The starting design was a 120-residue nanobody that sat against a helix and neighbouring loops of the bacterial UPF0102 protein COV76_07635.

Target sequence: MTGSRSALGRRGEEAAARFLTRSGYRILERNVRVGRGEVDLIARQGGFICFVEVKSAPVGAAVPPEEHLSAGKRRQLVQLAARWLAARGLSEAPVRFDVAAVTLAEDQPPAVRLIPGAFDADGD

Starting nanobody: QVQLQESGGGLVQAGGSLRLSCAASGSLFGFGILGWYRQAPGKEREQVAGIYGRRLKDYADSVKGRFTISRDNDTVYLQMNSLKPEDTAVYYCAAAKSLEAEGPGDIDYWGQGTQVTVSS

Predicted starting complex, target first:
């Protein structure tokens, strides 16, 4: 259960990617590592570069997929974003941090709830 | 070589405001991380706010919505509103050259600290 992706996690990420594409996102990168940070998806939408975390849980779980990010994860994402943008000369680009909460079942299509701007890392 | 000097600390009643300033004796141009840390008695030093790269900011949950970090050239500010007794601490300005810095051990420059005391 360490740093490796589970089969549930891989299904959740694929479901989120399909949902984002249908929702008008253009996916730029997947499973991105920058230094010690990582993010599941980077995409463009509505003039933003979106850094998207995917949270998955099976249907009927006692707790639904987590939509809140820990303080440590938020800091990791902000730091990753700053580095990712700097490497591409995009340090002035507007960014947004999104969460995709995915509920998975063996006999039903995945359900995706997208939380755009799950936290604010105010640029301008 | 950069030296950081905090100012603006003091005694304030709960619900009040303070603005901390951190003046740099050298250039902060190109620094990856600028931030404010605080340390209460018997506790570890914790980051309360940071600027990452050009414009990205992050805040500890305990201060979000009440504190604002900002920068004007080689001065870093912390506007502290709706202060609570739990905000009582020594506040330190911090700067790291690399965006890879993760925690106080990776900070390149520290100020000497300024005391903030919030009475009920």
């Amino acid at each position: 259960m360490t740093g490796s992706r589970s089969a549930l996690g891989r299904r959740g990420e694929e479901a989120a990617a399909r949902f984002l594409t249908r929702s008008g996102y253009r996916i730029l990168e997947r499973n991105v590592r920058v230094g010690r940070g990582e993010v599941d998806l980077i995409a463009r939408q509505g003039g933003f570069i979106c850094f998207v975390e995917v949270k998955s849980a099976p249907v009927g779980a006692a707790v639904p997929p987590e939509e809140h990010l820990s303080a440590g994860k938020r800091r990791q994402l902000v730091q990753l974003a700053a580095r990712w943008l700097a490497a591409r000369g995009l340090s002035e680009a507007p960014v947004r941090f999104d969460v995709a909460a995915v509920t998975l079942a063996e006999d039903q299509p995945p359900a995706v709830r997208l939380i755009p701007g799950a936290f604010d890392a105010d640029g301008d | 070589q950069v030296q950081l000097q905090e100012s603006g600390g003091g005694l304030v009643q709960a619900g009040g405001s303070l603005r901390l300033s951190c003046a740099a004796s050298g250039s902060l141009f190109g620094f990856g991380i600028l931030g404010w840390y605080r340390q209460a008695p018997g506790k570890e030093r914790e980051q309360v706010a940071g600027i990452y790269g050009r414009r990205l900011k992050d805040y500890a949950d305990s201060v979000k919505g009440r504190f604002t970090i900002s920068r004007d050239n080689d001065t870093v500010y912390l506007q502290m509103n709706s202060l609570k007794p739990e905000d009582t601490a020594v506040y330190y300005c911090a700067a790291a050259k690399s965006l890879e810095a993760e925690g106080p051990g990776d900070i390149d420059y520290w100020g000497q600290g300024t005391q903030v005391t919030v009475s009920s």

The binder's CDR2 lay across target helix residues Arg75 to Ala82 and reached the loop around Glu92. CDR3 met target Gln79, Ala82, Arg83 and Arg36, while the framework met Arg74 and Arg75. Numbering is sequential along each chain, not an antibody scheme, and all edits were to the binder. Every structure and outcome here was predicted, and none was tested experimentally.

The first variant changed Phe29 to Ser in CDR1 and Ile107 to Met in CDR3, neither of which had a steady target contact. With these edits, the binder was expected to bind more tightly, and it became the current lead. The new side chains made no lasting contact either, but binder Arg55 gained a hydrogen bond to the backbone of target Ala93, and Asp58 settled against target Arg75. Any benefit was probably indirect.

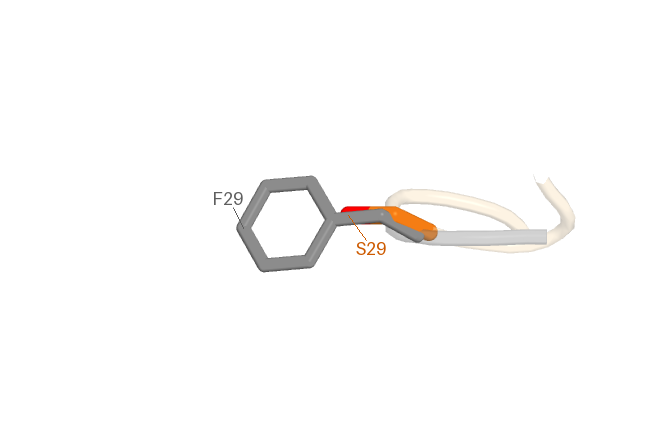
Phe29 to Ser, with no target residue near enough to draw; close-ups show old side chains in gray, new ones in orange and target residues in blue. In every panel, a dashed line is a polar contact in that particular model; only those that persist from model to model count as bonds in the text.

Next, Tyr52 went to Gly and Arg55 to Glu. Tyr52 had rested on target Val78 and Gln79, while Arg55 had hydrogen-bonded to the backbone of target Glu92, Ala93 and Gly123 and paired with Asp122. The model suggested that these edits greatly hindered recognition, and it could not place the binder reliably. Losing the ring and putting a negative charge beside an acidic loop could both have contributed.

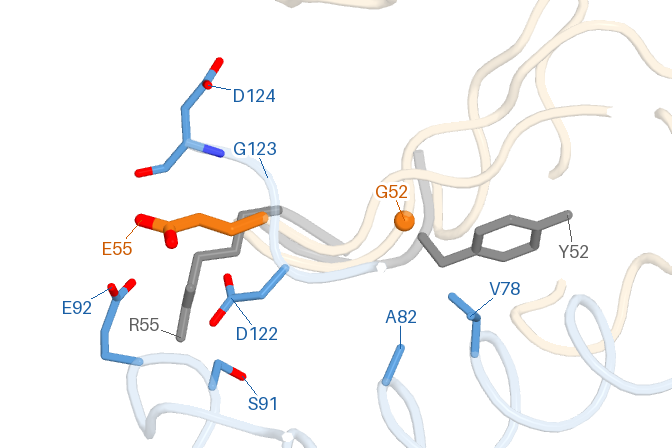
Tyr52 to Gly and Arg55 to Glu, overlaid on the earlier pose, with target Val78, Ala82, Glu92 and Asp122.

Another variant took Arg55 to His and Leu56 to Pro. Arg55 had linked two target loops, and Leu56 had covered target Val78, Ala81 and Ala82. The pair rendered the binder far less sticky in the prediction, with no dependable pose. Histidine lacks arginine's reach and steady charge, and proline may have distorted CDR2.

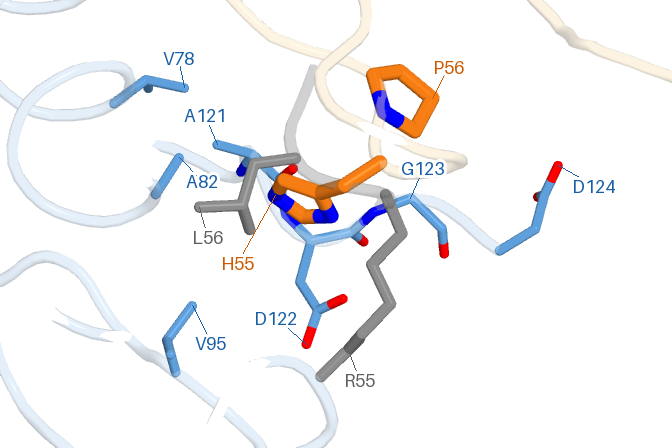
Arg55 to His and Leu56 to Pro, overlaid on the earlier pose, with target Val78, Ala82 and Asp122.

Leu56, on that nonpolar patch, was then changed to Arg, along with Asp58 to Glu. Asp58 had formed a salt bridge with target Arg75. Predicted recognition was much poorer than in the current lead, and the binding geometry was uncertain. Since glutamate kept the charge, the likelier cause was arginine on a hydrophobic surface.

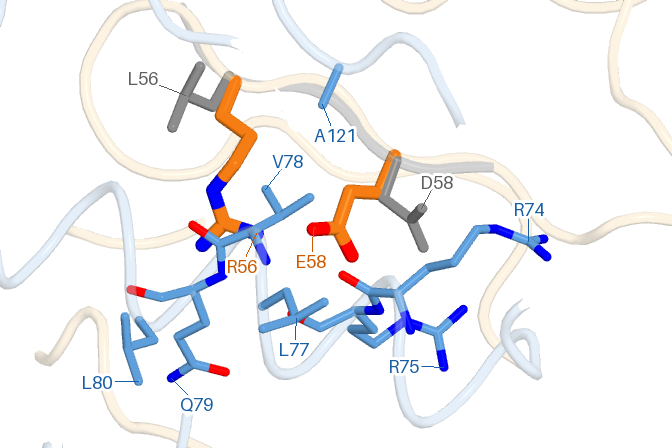
Leu56 to Arg and Asp58 to Glu, overlaid on the earlier pose, with target Arg74, Arg75 and Val78.

Arg54 to Asn was combined with Leu99 to Ile. Arg54 had paired with target Glu92; Leu99 had leaned on target Ala82 and Arg83, its backbone hydrogen-bonding to Gln79. The predicted affinity trailed that of the current lead. Asn54 held no steady contact, and Ile99 kept the packing without the hydrogen bond. Binder Arg55 also traded its bond to target Gly123 for one to Ser91. These lost polar links plausibly explained the drop.

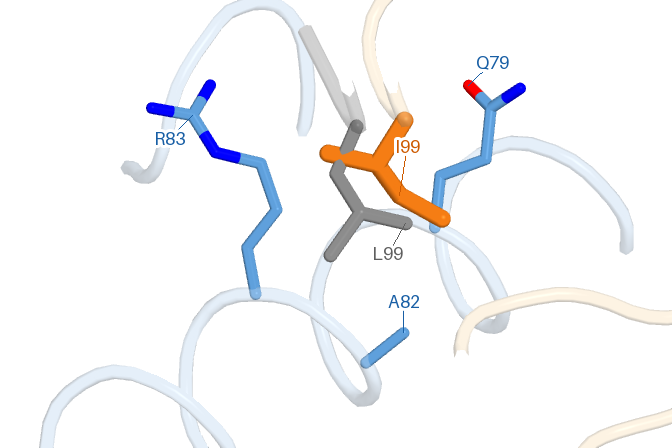
Leu99 to Ile, with target Gln79, Ala82 and Arg83.

The following variant changed Lys57 to Ser and Glu102 to Gly. Lys57 had bonded backbone to backbone with target Ala121, touched Gly123 and paired with Asp124. Glu102 had held target Arg36 through a salt bridge and a hydrogen bond to its backbone. The binder was expected to bind far less tightly, and no trustworthy pose emerged. Removing charge pairs from two separate parts of the interface was probably too costly.

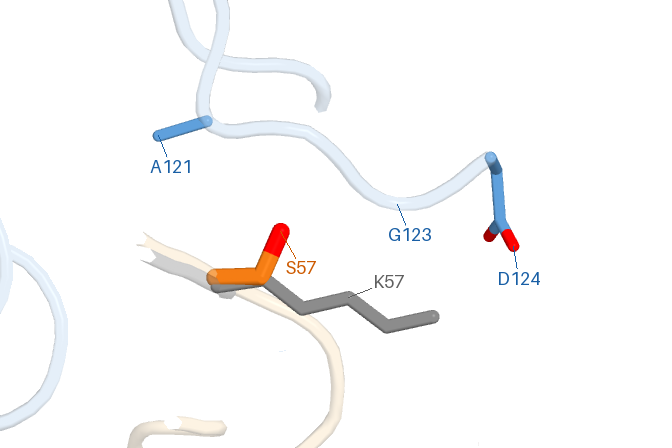
Lys57 to Ser, with target Ala121, Gly123 and Asp124.

Leu56 to Thr came with Glu100 to Tyr. Leu56 had covered the helix's nonpolar patch, and Glu100 had formed a salt bridge with target Arg83. The model suggested a severe loss of recognition and left the placement unresolved. Threonine is shorter and more polar than leucine, and tyrosine cannot replace a negative charge, so either may have been responsible.

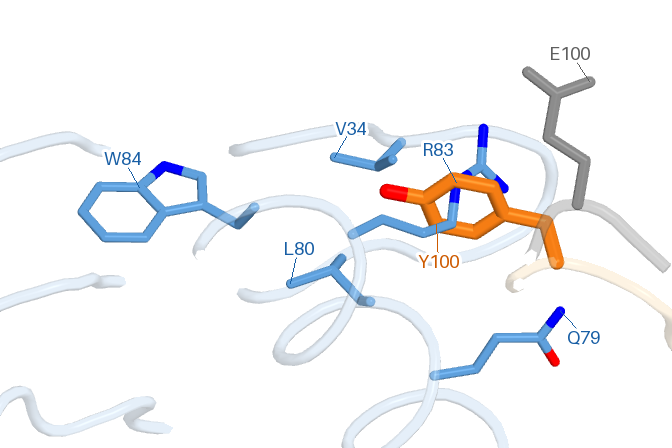
Glu100 to Tyr, overlaid on the earlier pose, with target Gln79, Arg83 and Trp84.

Arg55, with its hold on both target loops, was changed to Gly, while Glu100, the partner of target Arg83, went to Asp. These edits made the binder less sticky in the model. Asp100 preserved the salt bridge, whereas Gly55 retained only the backbone bond to target Gly123. That pointed to the missing arginine side chain as the likely cost.

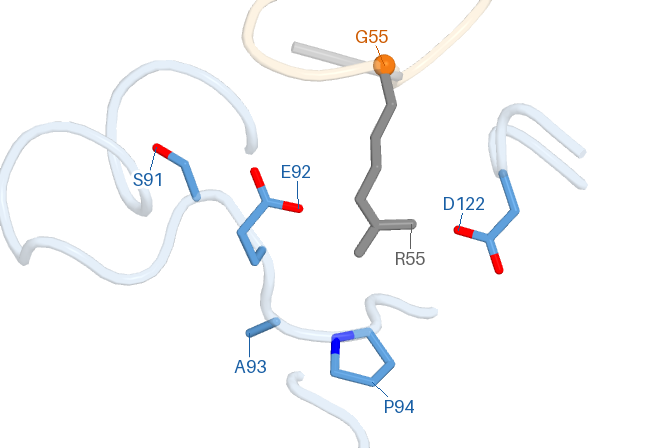
Arg55 to Gly, with target Glu92, Ala93 and Asp122.

Leu56 to Phe and Leu99 to Val altered two residues that had both rested against target Ala82. Predicted recognition fell far below that of the current lead, with no convincing pose. Both replacements were hydrophobic, so shape probably mattered: a ring may have crowded the helix, and valine may have fallen short of it.

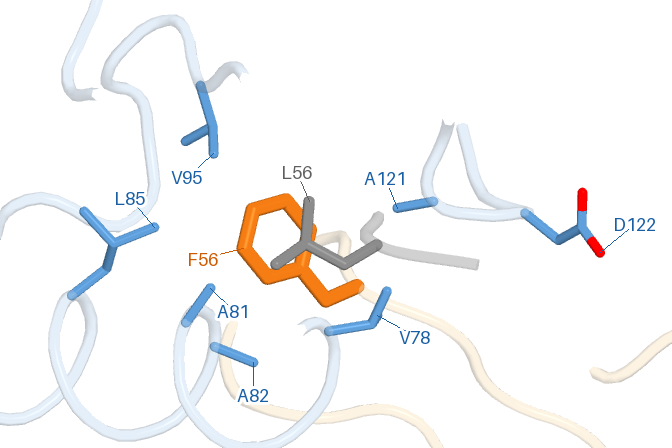
Leu56 to Phe, with target Val78, Ala81, Ala82 and Leu85.

Gly53, which had only grazed target Ala82, was changed to Met, and Arg54, the partner of target Glu92, to Tyr. The computed affinity was lower than the current lead's. Met53 reached target Ala82, Leu85 and Ser91, but Tyr54 found no stable contact, and binder Arg55 again swapped target Gly123 for Ser91. As with Asn54, losing the salt bridge may have hurt, and the added packing apparently did not compensate.

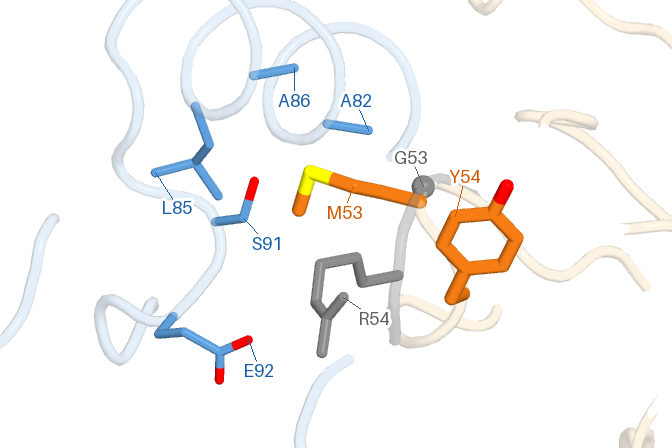
Gly53 to Met and Arg54 to Tyr, with target Ala82, Leu85, Ser91 and Glu92.

Asp58 to Lys and Leu99 to Asp were tried together. Asp58 had paired with target Arg75, and Leu99 had contacted target Gln79, Ala82 and Arg83. Much weaker binding was expected, and the model settled on no credible arrangement. Lysine would have faced a like charge, while aspartate would have given up leucine's nonpolar packing.

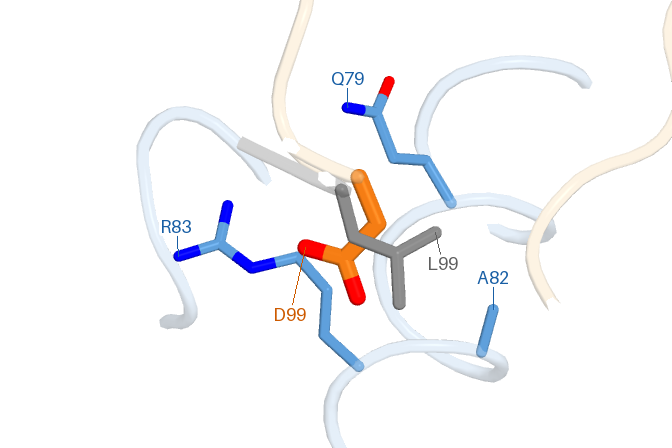
Leu99 to Asp, overlaid on the earlier pose, with target Gln79, Ala82 and Arg83.

Tyr52, which had lain on target Val78 and Gln79, went to Phe, and the loop-bridging Arg55 again went to Gly. The model suggested that this sharply hindered recognition, leaving the pose in doubt. Gly55 had been less damaging alongside Asp100, hinting that the tyrosine hydroxyl mattered, although the contacts did not show why.

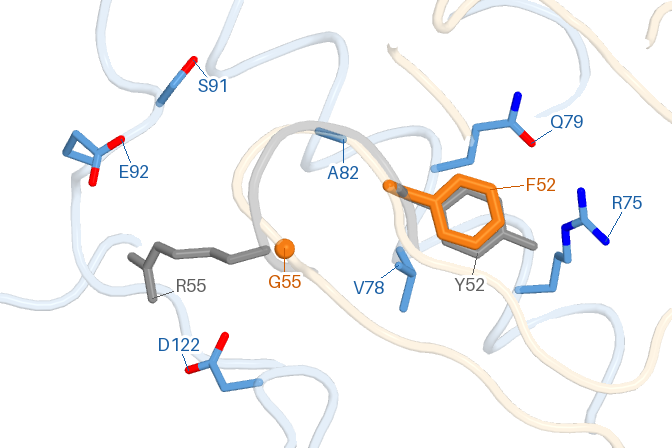
Tyr52 to Phe and Arg55 to Gly, with target Val78, Gln79, Glu92 and Asp122.

Gly30 to Ser in CDR1 accompanied Asp58 to Val. Gly30 had made no steady contact, and Asp58 had held its salt bridge to target Arg75. The edits rendered the binder stickier in the prediction, and this variant became the current lead. Ser30 stayed clear of the target, while Val58 nestled against target Arg75 and Val78. Arginine has a nonpolar stem, and packing there may have been worth more than the charge pair, though a contribution from Ser30 could not be excluded.

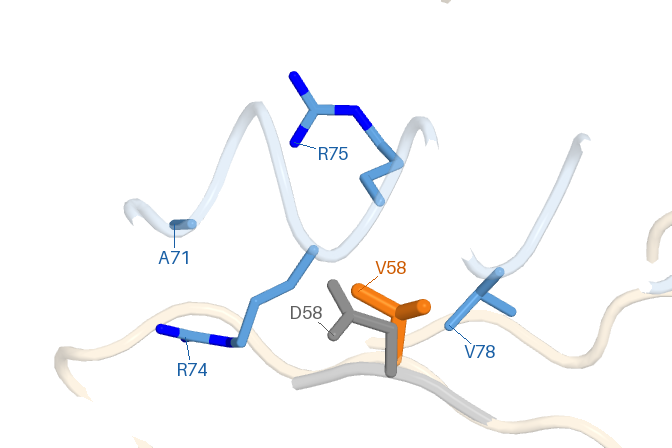
Asp58 to Val, with target Arg74, Arg75 and Val78.

Ile33 to Leu and Tyr59 to Phe replaced residues that had just brushed target Gln79 and Arg74, respectively. Predicted recognition was poorer than in the current lead. Neither replacement made a steady contact, and such marginal losses did not clearly explain the result.

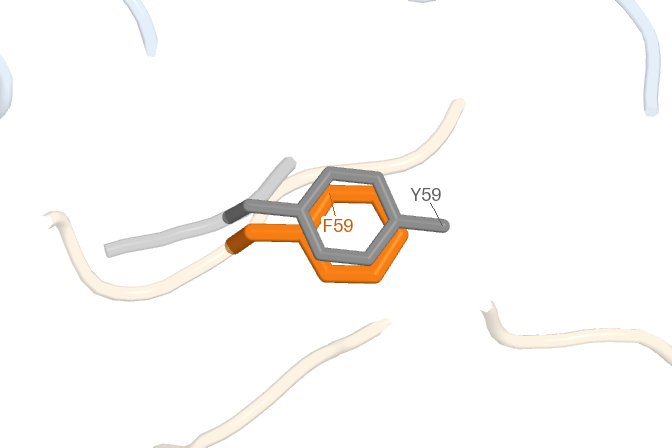
Tyr59 to Phe, with no target residue near enough to draw.

Val58, against target Arg75 and Val78, was then changed to Leu, and Glu100, paired with target Arg83, to Asp. The predicted affinity exceeded that of the current lead, and both edits were kept. Leu58 extended the packing to target Arg74 and Phe119, Asp100 maintained the salt bridge, and binder Leu56 lost a contact with target Asp122. Leucine's longer reach was the likelier source of the gain, though it was not tested alone.

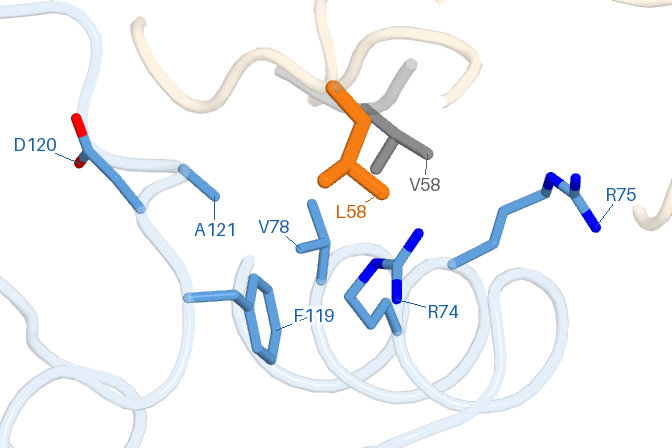
Val58 to Leu, with target Arg74, Arg75, Val78 and Phe119.

That variant was the best overall, carrying Phe29 to Ser, Gly30 to Ser, Asp58 to Leu, Glu100 to Asp and Ile107 to Met. It was predicted to bind far better than the starting design, with moderate confidence in the interface.

Final nanobody: QVQLQESGGGLVQAGGSLRLSCAASGSLSSFGILGWYRQAPGKEREQVAGIYGRRLKLYADSVKGRFTISRDNDTVYLQMNSLKPEDTAVYYCAAAKSLDAEGPGDMDYWGQGTQVTVSS

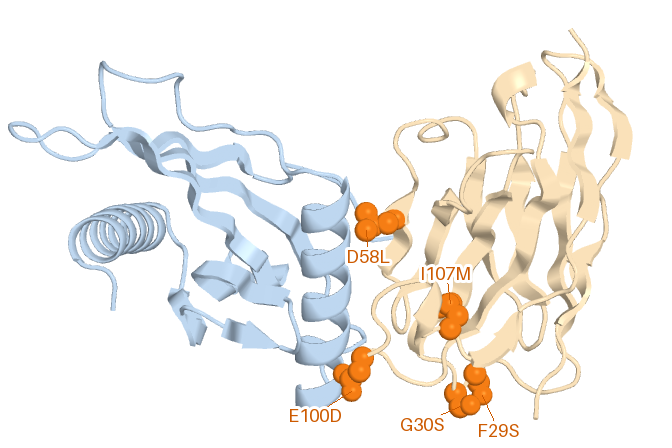
The final complex, with the target pale blue, the binder pale orange and side chains that differ from the start as orange spheres.

Because edits came in pairs, preferences at single positions remained inferences. The predictions favored nonpolar cover along the target helix, from binder Tyr52 and leucines at 56, 58 and 99. Around it they favored complementary charges: binder Arg54, Arg55 and Lys57 toward the target's acidic loops, Asp or Glu at 100 toward target Arg83, and Glu102 toward target Arg36. Framework Gln47 and Asp61, never edited, provided polar links to target Arg75 and Arg74. The changes to avoid were removing the charges at 54, 55, 57, 100 or 102, or replacing Tyr52, Leu56 or Leu99, even with similar residues. At position 58, the predictions preferred a hydrophobic side chain long enough to reach target Phe119 over a salt bridge.